The target was the bacterial sugar ABC transporter ATP-binding protein CymD.

Target sequence: MAAVILRKVEKIYDNGFKAVHGIDLDINDGEFMVFVGPSGCAKSTTLHMIAGLEDVSGGEIYISDRLVNTLPPKDRSIAMVFQNYALYPHKTVFDNMAFGLKMQKRPKEEIKKIVEEVAEKLEISDLLYRKPKEMSGGQRQRVAVGRAIVRKPDVFLFDEPLSNLDAKLRVSMRVKIAQLHQSLKDEGHPATMIYVTHDQIEALTLGDRICVLNQGRIMQVDTPVNLYNHPANRFVAGFIGSPSMNLIDAVVREEDGKLYIDIAKIFGCTYLRINNQYSKRI

Starting minibinder sequence: EYTEEEKKEAFKKMKKSIRKILSPYFIPLYESDNYMTLPAIFEKPKLIKIGGVEILAKEVALNITNQVKFVDGKPYVKALIILVLPN

In silico complex, binder last:
Amino acid sequence: MAAVILRKVEKIYDNGFKAVHGIDLDINDGEFMVFVGPSGCAKSTTLHMIAGLEDVSGGEIYISDRLVNTLPPKDRSIAMVFQNYALYPHKTVFDNMAFGLKMQKRPKEEIKKIVEEVAEKLEISDLLYRKPKEMSGGQRQRVAVGRAIVRKPDVFLFDEPLSNLDAKLRVSMRVKIAQLHQSLKDEGHPATMIYVTHDQIEALTLGDRICVLNQGRIMQVDTPVNLYNHPANRFVAGFIGSPSMNLIDAVVREEDGKLYIDIAKIFGCTYLRINNQYSKRI
Amino acid sequence: EYTEEEKKEAFKKMKKSIRKILSPYFIPLYESDNYMTLPAIFEKPKLIKIGGVEILAKEVALNITNQVKFVDGKPYVKALIILVLPN
Repeated sequence: MAAVILRKVEKIYDNGFKAVHGIDLDINDGEFMVFVGPSGCAKSTTLHMIAGLEDVSGGEIYISDRLVNTLPPKDRSIAMVFQNYALYPHKTVFDNMAFGLKMQKRPKEEIKKIVEEVAEKLEISDLLYRKPKEMSGGQRQRVAVGRAIVRKPDVFLFDEPLSNLDAKLRVSMRVKIAQLHQSLKDEGHPATMIYVTHDQIEALTLGDRICVLNQGRIMQVDTPVNLYNHPANRFVAGFIGSPSMNLIDAVVREEDGKLYIDIAKIFGCTYLRINNQYSKRI
Repeated sequence: EYTEEEKKEAFKKMKKSIRKILSPYFIPLYESDNYMTLPAIFEKPKLIKIGGVEILAKEVALNITNQVKFVDGKPYVKALIILVLPN
């Protein structure tokens, strides 16, 4: 069952530029889908059309079996984490997280319980009464994620959420996003996630599947291992694993409480792919 | 010959072993029925030995697939190693 369905979705701007070329995509319920591609590939444009922040020029978008083309963002059961976090600078962390719930006119004690529970999961409970300017980028990012979680949307949309963080913080926040996805699944409320990034390590380590986009077209949608081993075309074959990243086929075995990771001779692979020096050919 | 059920059980056991052995190195695991991903990020670049070759890496991620073969009665699981080098 697909939580998000795109059918022949296209985008043509007023100047005649066709940014998205009639794409078809099914994102399964509870799936973590990652959009990746070079600059100008339309990964953010596609995300924004799903959110209702950009109008489609053609095709249909379905969220939870509802056609959403004419619905404003507030009616699509989505929550978006923007690259710039979009926190209200004059509101506390608590008030930023509670904003949507207050607009729904929920009881104050219910709002407090929800916000405090989410803040504990994100390790920001001691920050609830601070304002965004009193916090690091990583702390602001966690607040933005917390604001999305409290709304309990059907779909989470992440638009390059880690790009403004330093390298070490990007790594730790990547783990926290993966933990969030797993935690929601374990609570019996799996959430569908769509995550836009230009960073291949994020794409290869976070999601169930990766949607590789180029020039407004889907080049391939597959698991990380299949994109590497079975690229559908030359673009994907040249794109995955570049640069500074090394991809190695391997096998894992366990013996006496120890893990052994060997080159994958058992599956007939004898080559190493180091920083694209040895391209794996189809 | 090993059945698909035996392969599924071996994959399930392998995931449990990986989780147990690697959890002290910090990273909470992403997991599905089809694969498991284990990022390990080092405070300092570490030498990692792969197939008799030492490689200095600042990050390693292990993608474990549900493709299982048995060699001498022992399960081997196909994986992808992702290395991020210091340079």

All structures and binding effects described here were computed, not measured, and remain predictions however plausible.

## Variant 1: Y30H

Y30H was predicted to be neutral and was not retained. Binder Tyr30 lay against target His181 and Asp208 and hydrogen-bonded to the latter. Histidine kept these contacts, reached target Phe32, and added hydrogen bonds to His181 and the Leu206 backbone. Binder Asn63 and Lys69 meanwhile lost their bonds to the target backbone, possibly offsetting the gains.

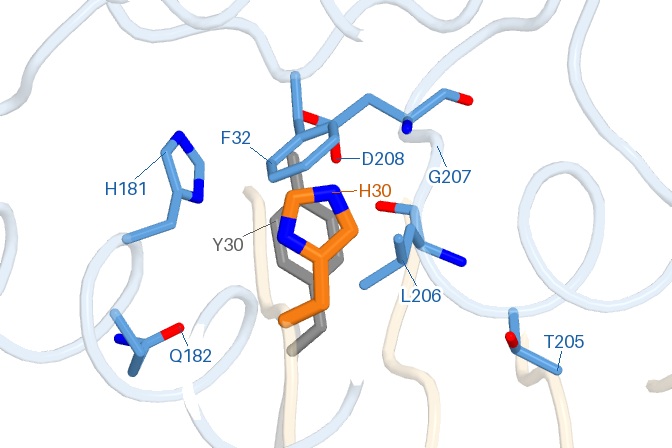
Y30H, with the old side chain in gray, the new in orange, and target residues including Phe32, His181 and Asp208 in blue. Only one of the repeated predictions is pictured each time, with dashes for its possible hydrogen bonds; some don't hold up in repeat predictions, and the text doesn't count them.

## Variant 2: L62F/K78T

L62F/K78T ranked worse than the parent and was discarded. Binder Leu62 had only grazed target Val252 and Ile261, while Lys78 rested on target Phe267. The shorter threonine may have lost that contact, but the variant had no reliable pose and neither mutation was tested alone.

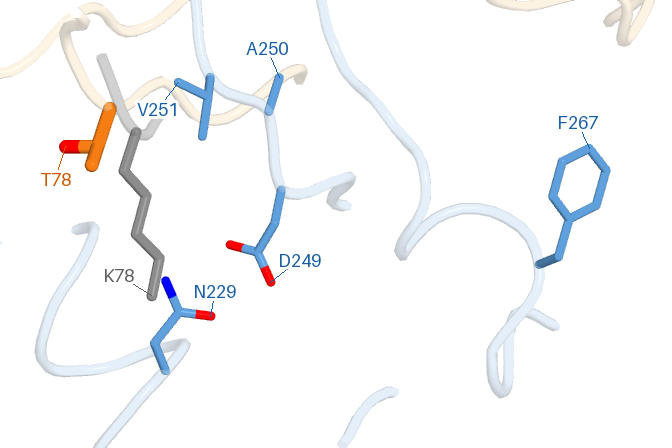
K78T with target Asp249, Val251 and Phe267.

## Variant 3: P28L/L62P

Predicted affinity fell with P28L/L62P, and the parent was kept. Binder Pro28, in a loop, had contacted target Val175. The variant could not be placed with confidence. Proline lacks an amide hydrogen and may have disrupted the binder strand at position 62, although the loop mutation could also have contributed.

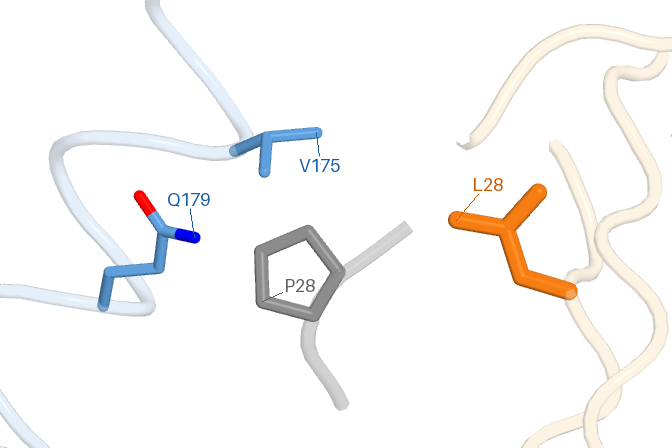
P28L superimposed on the parent's pose, with target Val175 and Gln179.

## Variant 4: I21Q

I21Q left predicted affinity essentially unchanged and was not adopted. Ile21, on the binder's helix, had packed along target Gly257, Lys258 and Leu259. Glutamine still touched Leu259 and hydrogen-bonded to the Gly257 and Leu259 backbone, apparently an even trade of nonpolar for polar contact.

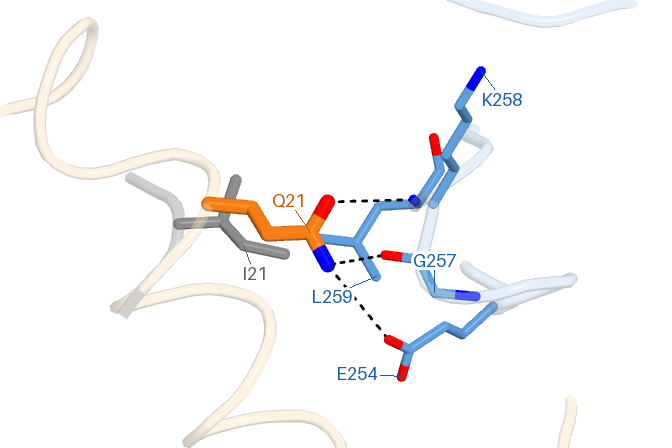
I21Q with target Gly257, Lys258 and Leu259.

## Variant 5: A61G

A61G was predicted to be deleterious and was dropped. Binder Ala61 had only brushed target Thr205, and no dependable complex was obtained, so the contacts did not explain the result. Glycine's flexibility may have destabilized this binder strand.

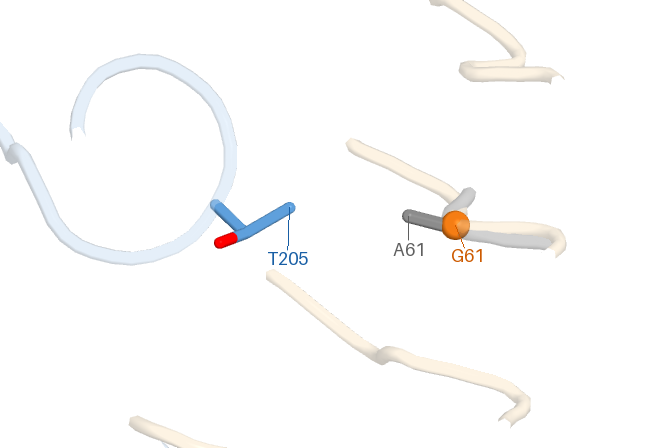
A61G with target Thr205.

## Variant 6: A79I/L80P

A79I/L80P was expected to hurt binding and was not kept. Both positions lay in the binder's last strand, which paired with a target strand. Binder Ala79 had shared a backbone hydrogen bond with target Ala250, and Leu80 had packed against target Val225, Tyr228 and Leu247. Proline could have distorted the pairing, but the pose was uncertain and the two effects could not be separated.

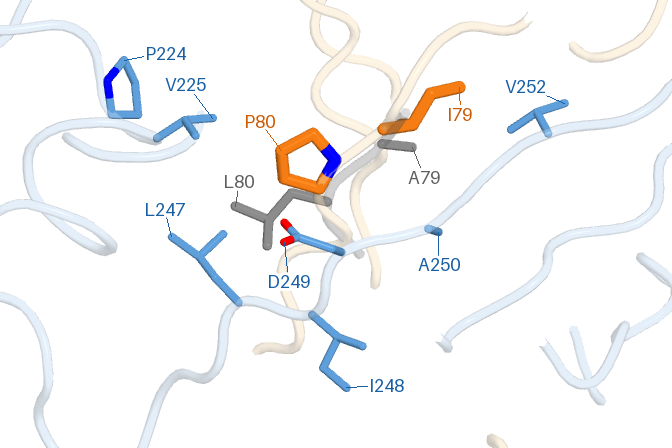
A79I/L80P with target Val225, Leu247 and Ala250.

## Variant 7: I82R

I82R ranked worse and was rejected. Binder Ile82, in the pairing strand, had sat against target Leu204, Met245 and Leu247. No reliable pose emerged, but a long, charged side chain was probably a poor match for this hydrophobic patch.

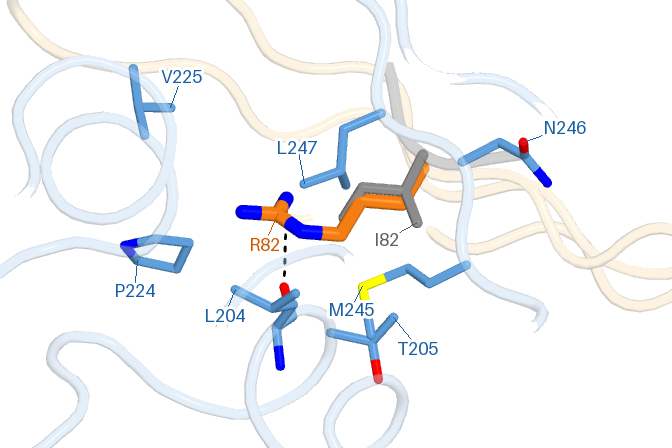
I82R with target Leu204, Met245 and Leu247.

## Variant 8: M14R/A61N

With M14R/A61N, predicted affinity fell, so the parent stood. Met14, on the binder's helix, had lain across target Val252, Arg253 and Glu254. Arginine may have reproduced this packing poorly, although the variant's placement was unresolved and the asparagine could also have been responsible.

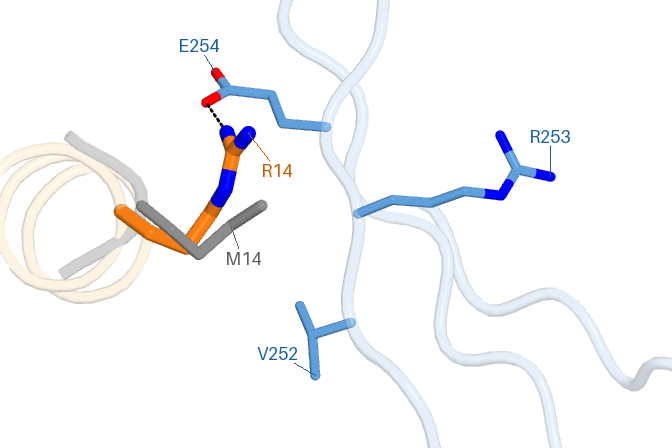
M14R with target Val252, Arg253 and Glu254.

## Variant 9: L62V/L80N

L62V/L80N was predicted to be deleterious and was set aside. The modelled complex was unreliable, but a polar amide seemed ill suited to replace binder Leu80 against target Val225, Tyr228 and Leu247. An effect of shortening binder Leu62 could not be excluded.

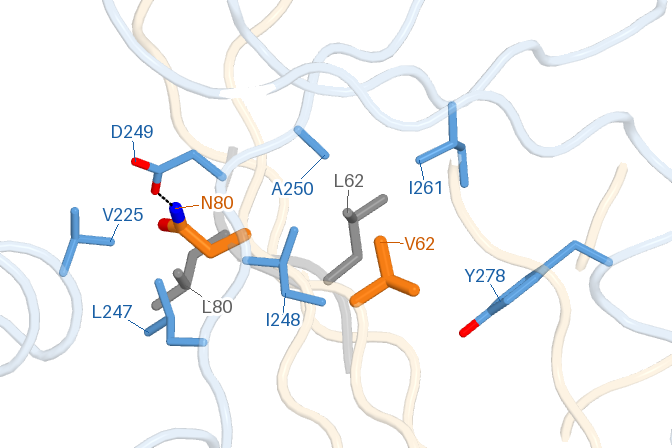
L62V/L80N with target Val225, Leu247 and Ile261.

## Variant 10: I18L/L80F

I18L/L80F ranked below the parent and was not retained. Binder Ile18 had contacted target Leu259 from the helix. Both mutations preserved hydrophobicity, suggesting that shape also mattered, either there or in the patch occupied by binder Leu80. Without a trustworthy pose, the cause remained open.

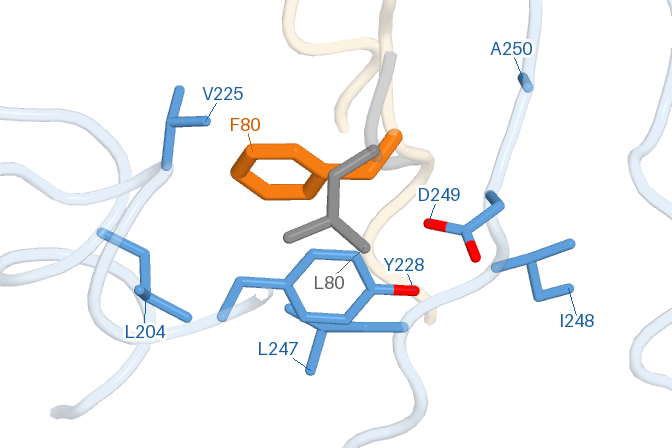
L80F with target Val225, Tyr228 and Leu247.

## Variant 11: I81H

I81H was expected to hurt and was discarded. Binder Ile81 had paired through its backbone with target Ile248 and packed against Ala250. The variant was not confidently positioned, but the polar imidazole may have suited this nonpolar surface less well.

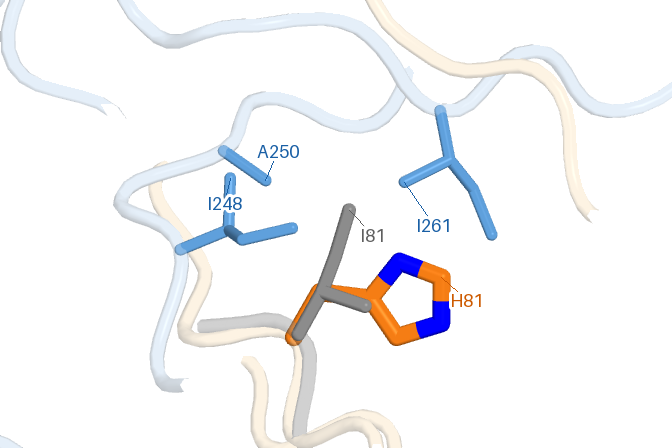
I81H with target Ile248, Ala250 and Ile261.

## Variant 12: K69R

K69R ranked about level with the parent and was not carried forward. Binder Lys69 had touched target Ile266 and Phe267 and bonded to the Ile266 backbone, whereas arginine made no persistent contact. New interactions may have compensated, including a hydrogen bond from binder Gln67 to target Asn226 and a salt bridge from binder Lys78 to target Asp249.

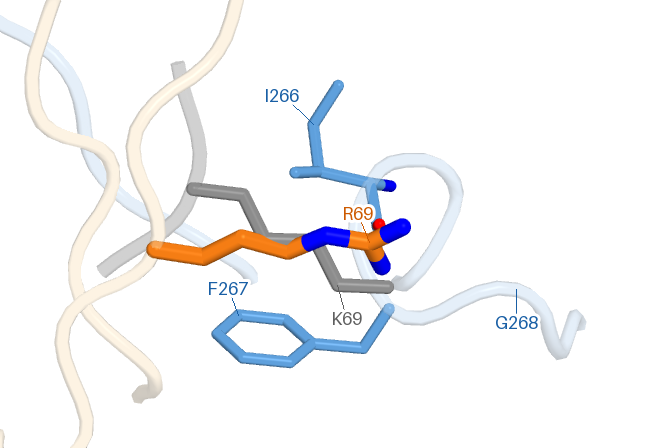
K69R with target Ile266, Phe267 and Gly268.

## Variant 13: M14A

M14A lowered predicted affinity and was dropped. Although no dependable pose was found, alanine was presumably too short to span target Val252, Arg253 and Glu254 as binder Met14 had. This single mutation implicated the methionine directly, consistent with variant 8.

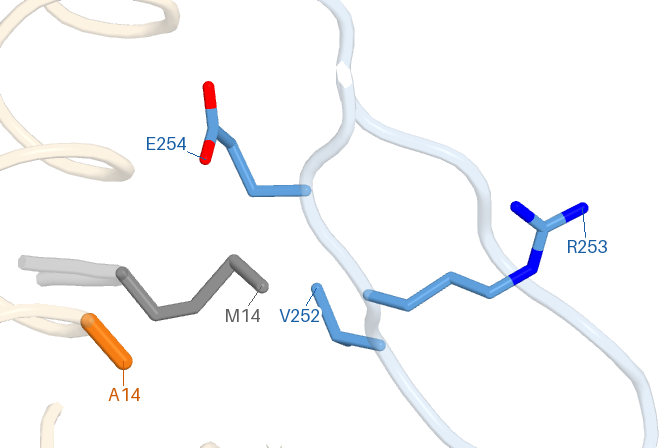
M14A with target Val252, Arg253 and Glu254.

## Variant 14: E59N

E59N was predicted to be neutral, and the parent was kept. Binder Glu59 had formed a salt bridge with target Arg174, which asparagine scarcely reached. The ion pair thus appeared to contribute little, as is common when water competes for the charges.

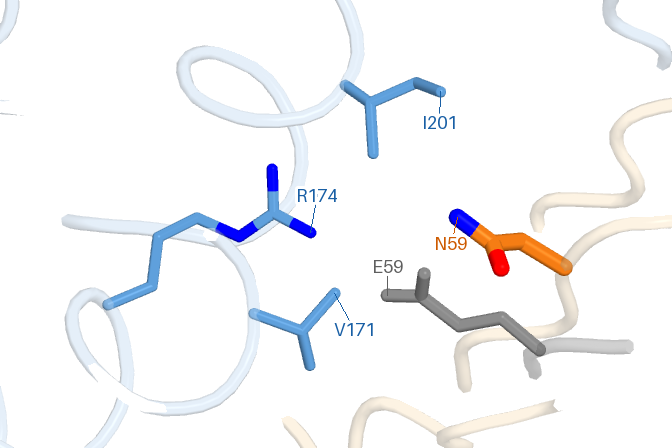
E59N with target Val171, Arg174 and Ile201.

## Variant 15: A61E/L85Y

A61E/L85Y ranked worse and was rejected. Binder Leu85, just beyond the pairing strand, had rested on target Asn246. Either the bulkier ring there or the new charge near target Thr205 could have interfered, but the pose was too uncertain to tell.

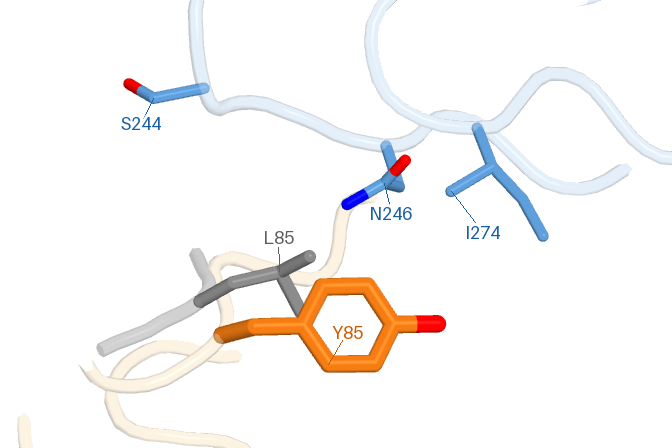
L85Y superimposed on the parent's pose, with target Ser244, Asn246 and Ile274.

## Variant 16: N63R/I81Y

Predicted affinity rose sharply with N63R/I81Y, which became the new parent. Binder Asn63 had hydrogen-bonded to the backbone of target Leu204. The longer arginine kept that bond, added another to the Gly207 backbone and lay against Pro224.

Binder Tyr81 preserved the backbone pairing with target Ile248 and the contact with Ala250, and extended to Ile261. Binder Ile82 also gained contact with target Ile201. Compared with the histidine tried at position 81, tyrosine offered a larger, less polar ring that may have covered the hydrophobic surface better. Neither mutation was tested alone, so the gain could be assigned only to the pair.

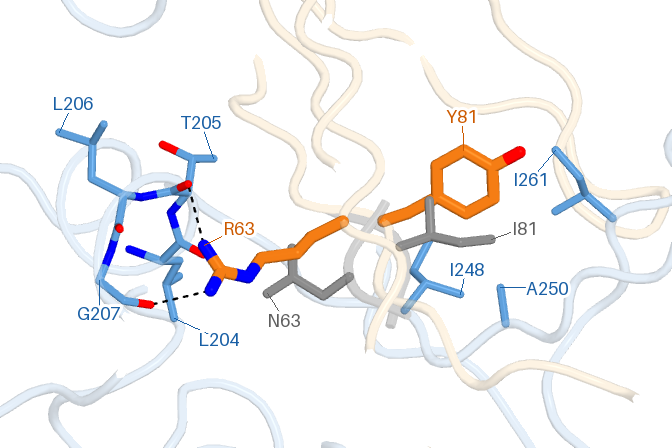
N63R/I81Y with target Leu204, Gly207, Ile248, Ala250 and Ile261.

## Variant 17: Y76F

Y76F was predicted to be beneficial relative to the N63R/I81Y parent and was retained. At binder position 76, in the pairing strand, both rings packed against target Val251 and Arg253, so local contacts did not explain the gain. Removing the hydroxyl may have made the ring easier to bury. Elsewhere, binder Leu62 and Leu85 gained contacts with target Ile261 and Met245, respectively, while binder Glu59 lost contact with target Ile201.

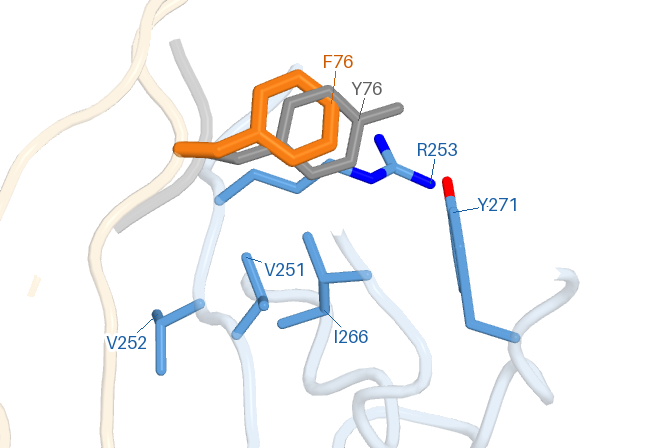
Y76F with target Val251, Arg253 and Ile266.

## Final design and target preferences

The best design carried N63R/Y76F/I81Y and ranked far better than the starting minibinder, with a confidently predicted interface.

Final sequence: EYTEEEKKEAFKKMKKSIRKILSPYFIPLYESDNYMTLPAIFEKPKLIKIGGVEILAKEVALRITNQVKFVDGKPFVKALYILVLPN

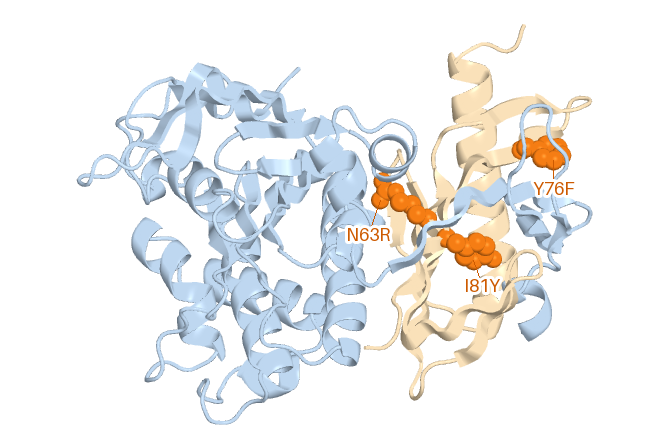
The final complex, with the target in pale blue, the binder in pale orange and the N63R/Y76F/I81Y side chains as orange spheres.

The predictions favored a binder strand, roughly residues 76 to 85, paired backbone to backbone with target Ser244 to Val252 and bearing largely hydrophobic side chains. Aliphatic binder residues suited the patch around target Ile201, Leu204 and Tyr228, which Leu80 and Ile82 occupied. Phenylalanine was preferred to tyrosine at binder position 76. Binder Tyr81, covering target Ile248, Ala250, Ile261 and Ile263, was favored jointly with binder Arg63, a long hydrogen-bond donor reaching the target Gly207 backbone. On the binder's helix, the long nonpolar Met14 was favored against target Val252 to Glu254.

Binder positions 21, 30, 59 and 69 tolerated the polar replacements tried, without predicted gain. The predictions argued against arginine at binder position 82, histidine at 81, and truncation of Met14 or Ala61. Replacing binder Leu62 or Leu80, including with a strand-breaking proline, also appeared unfavorable, although that evidence came only from double mutants.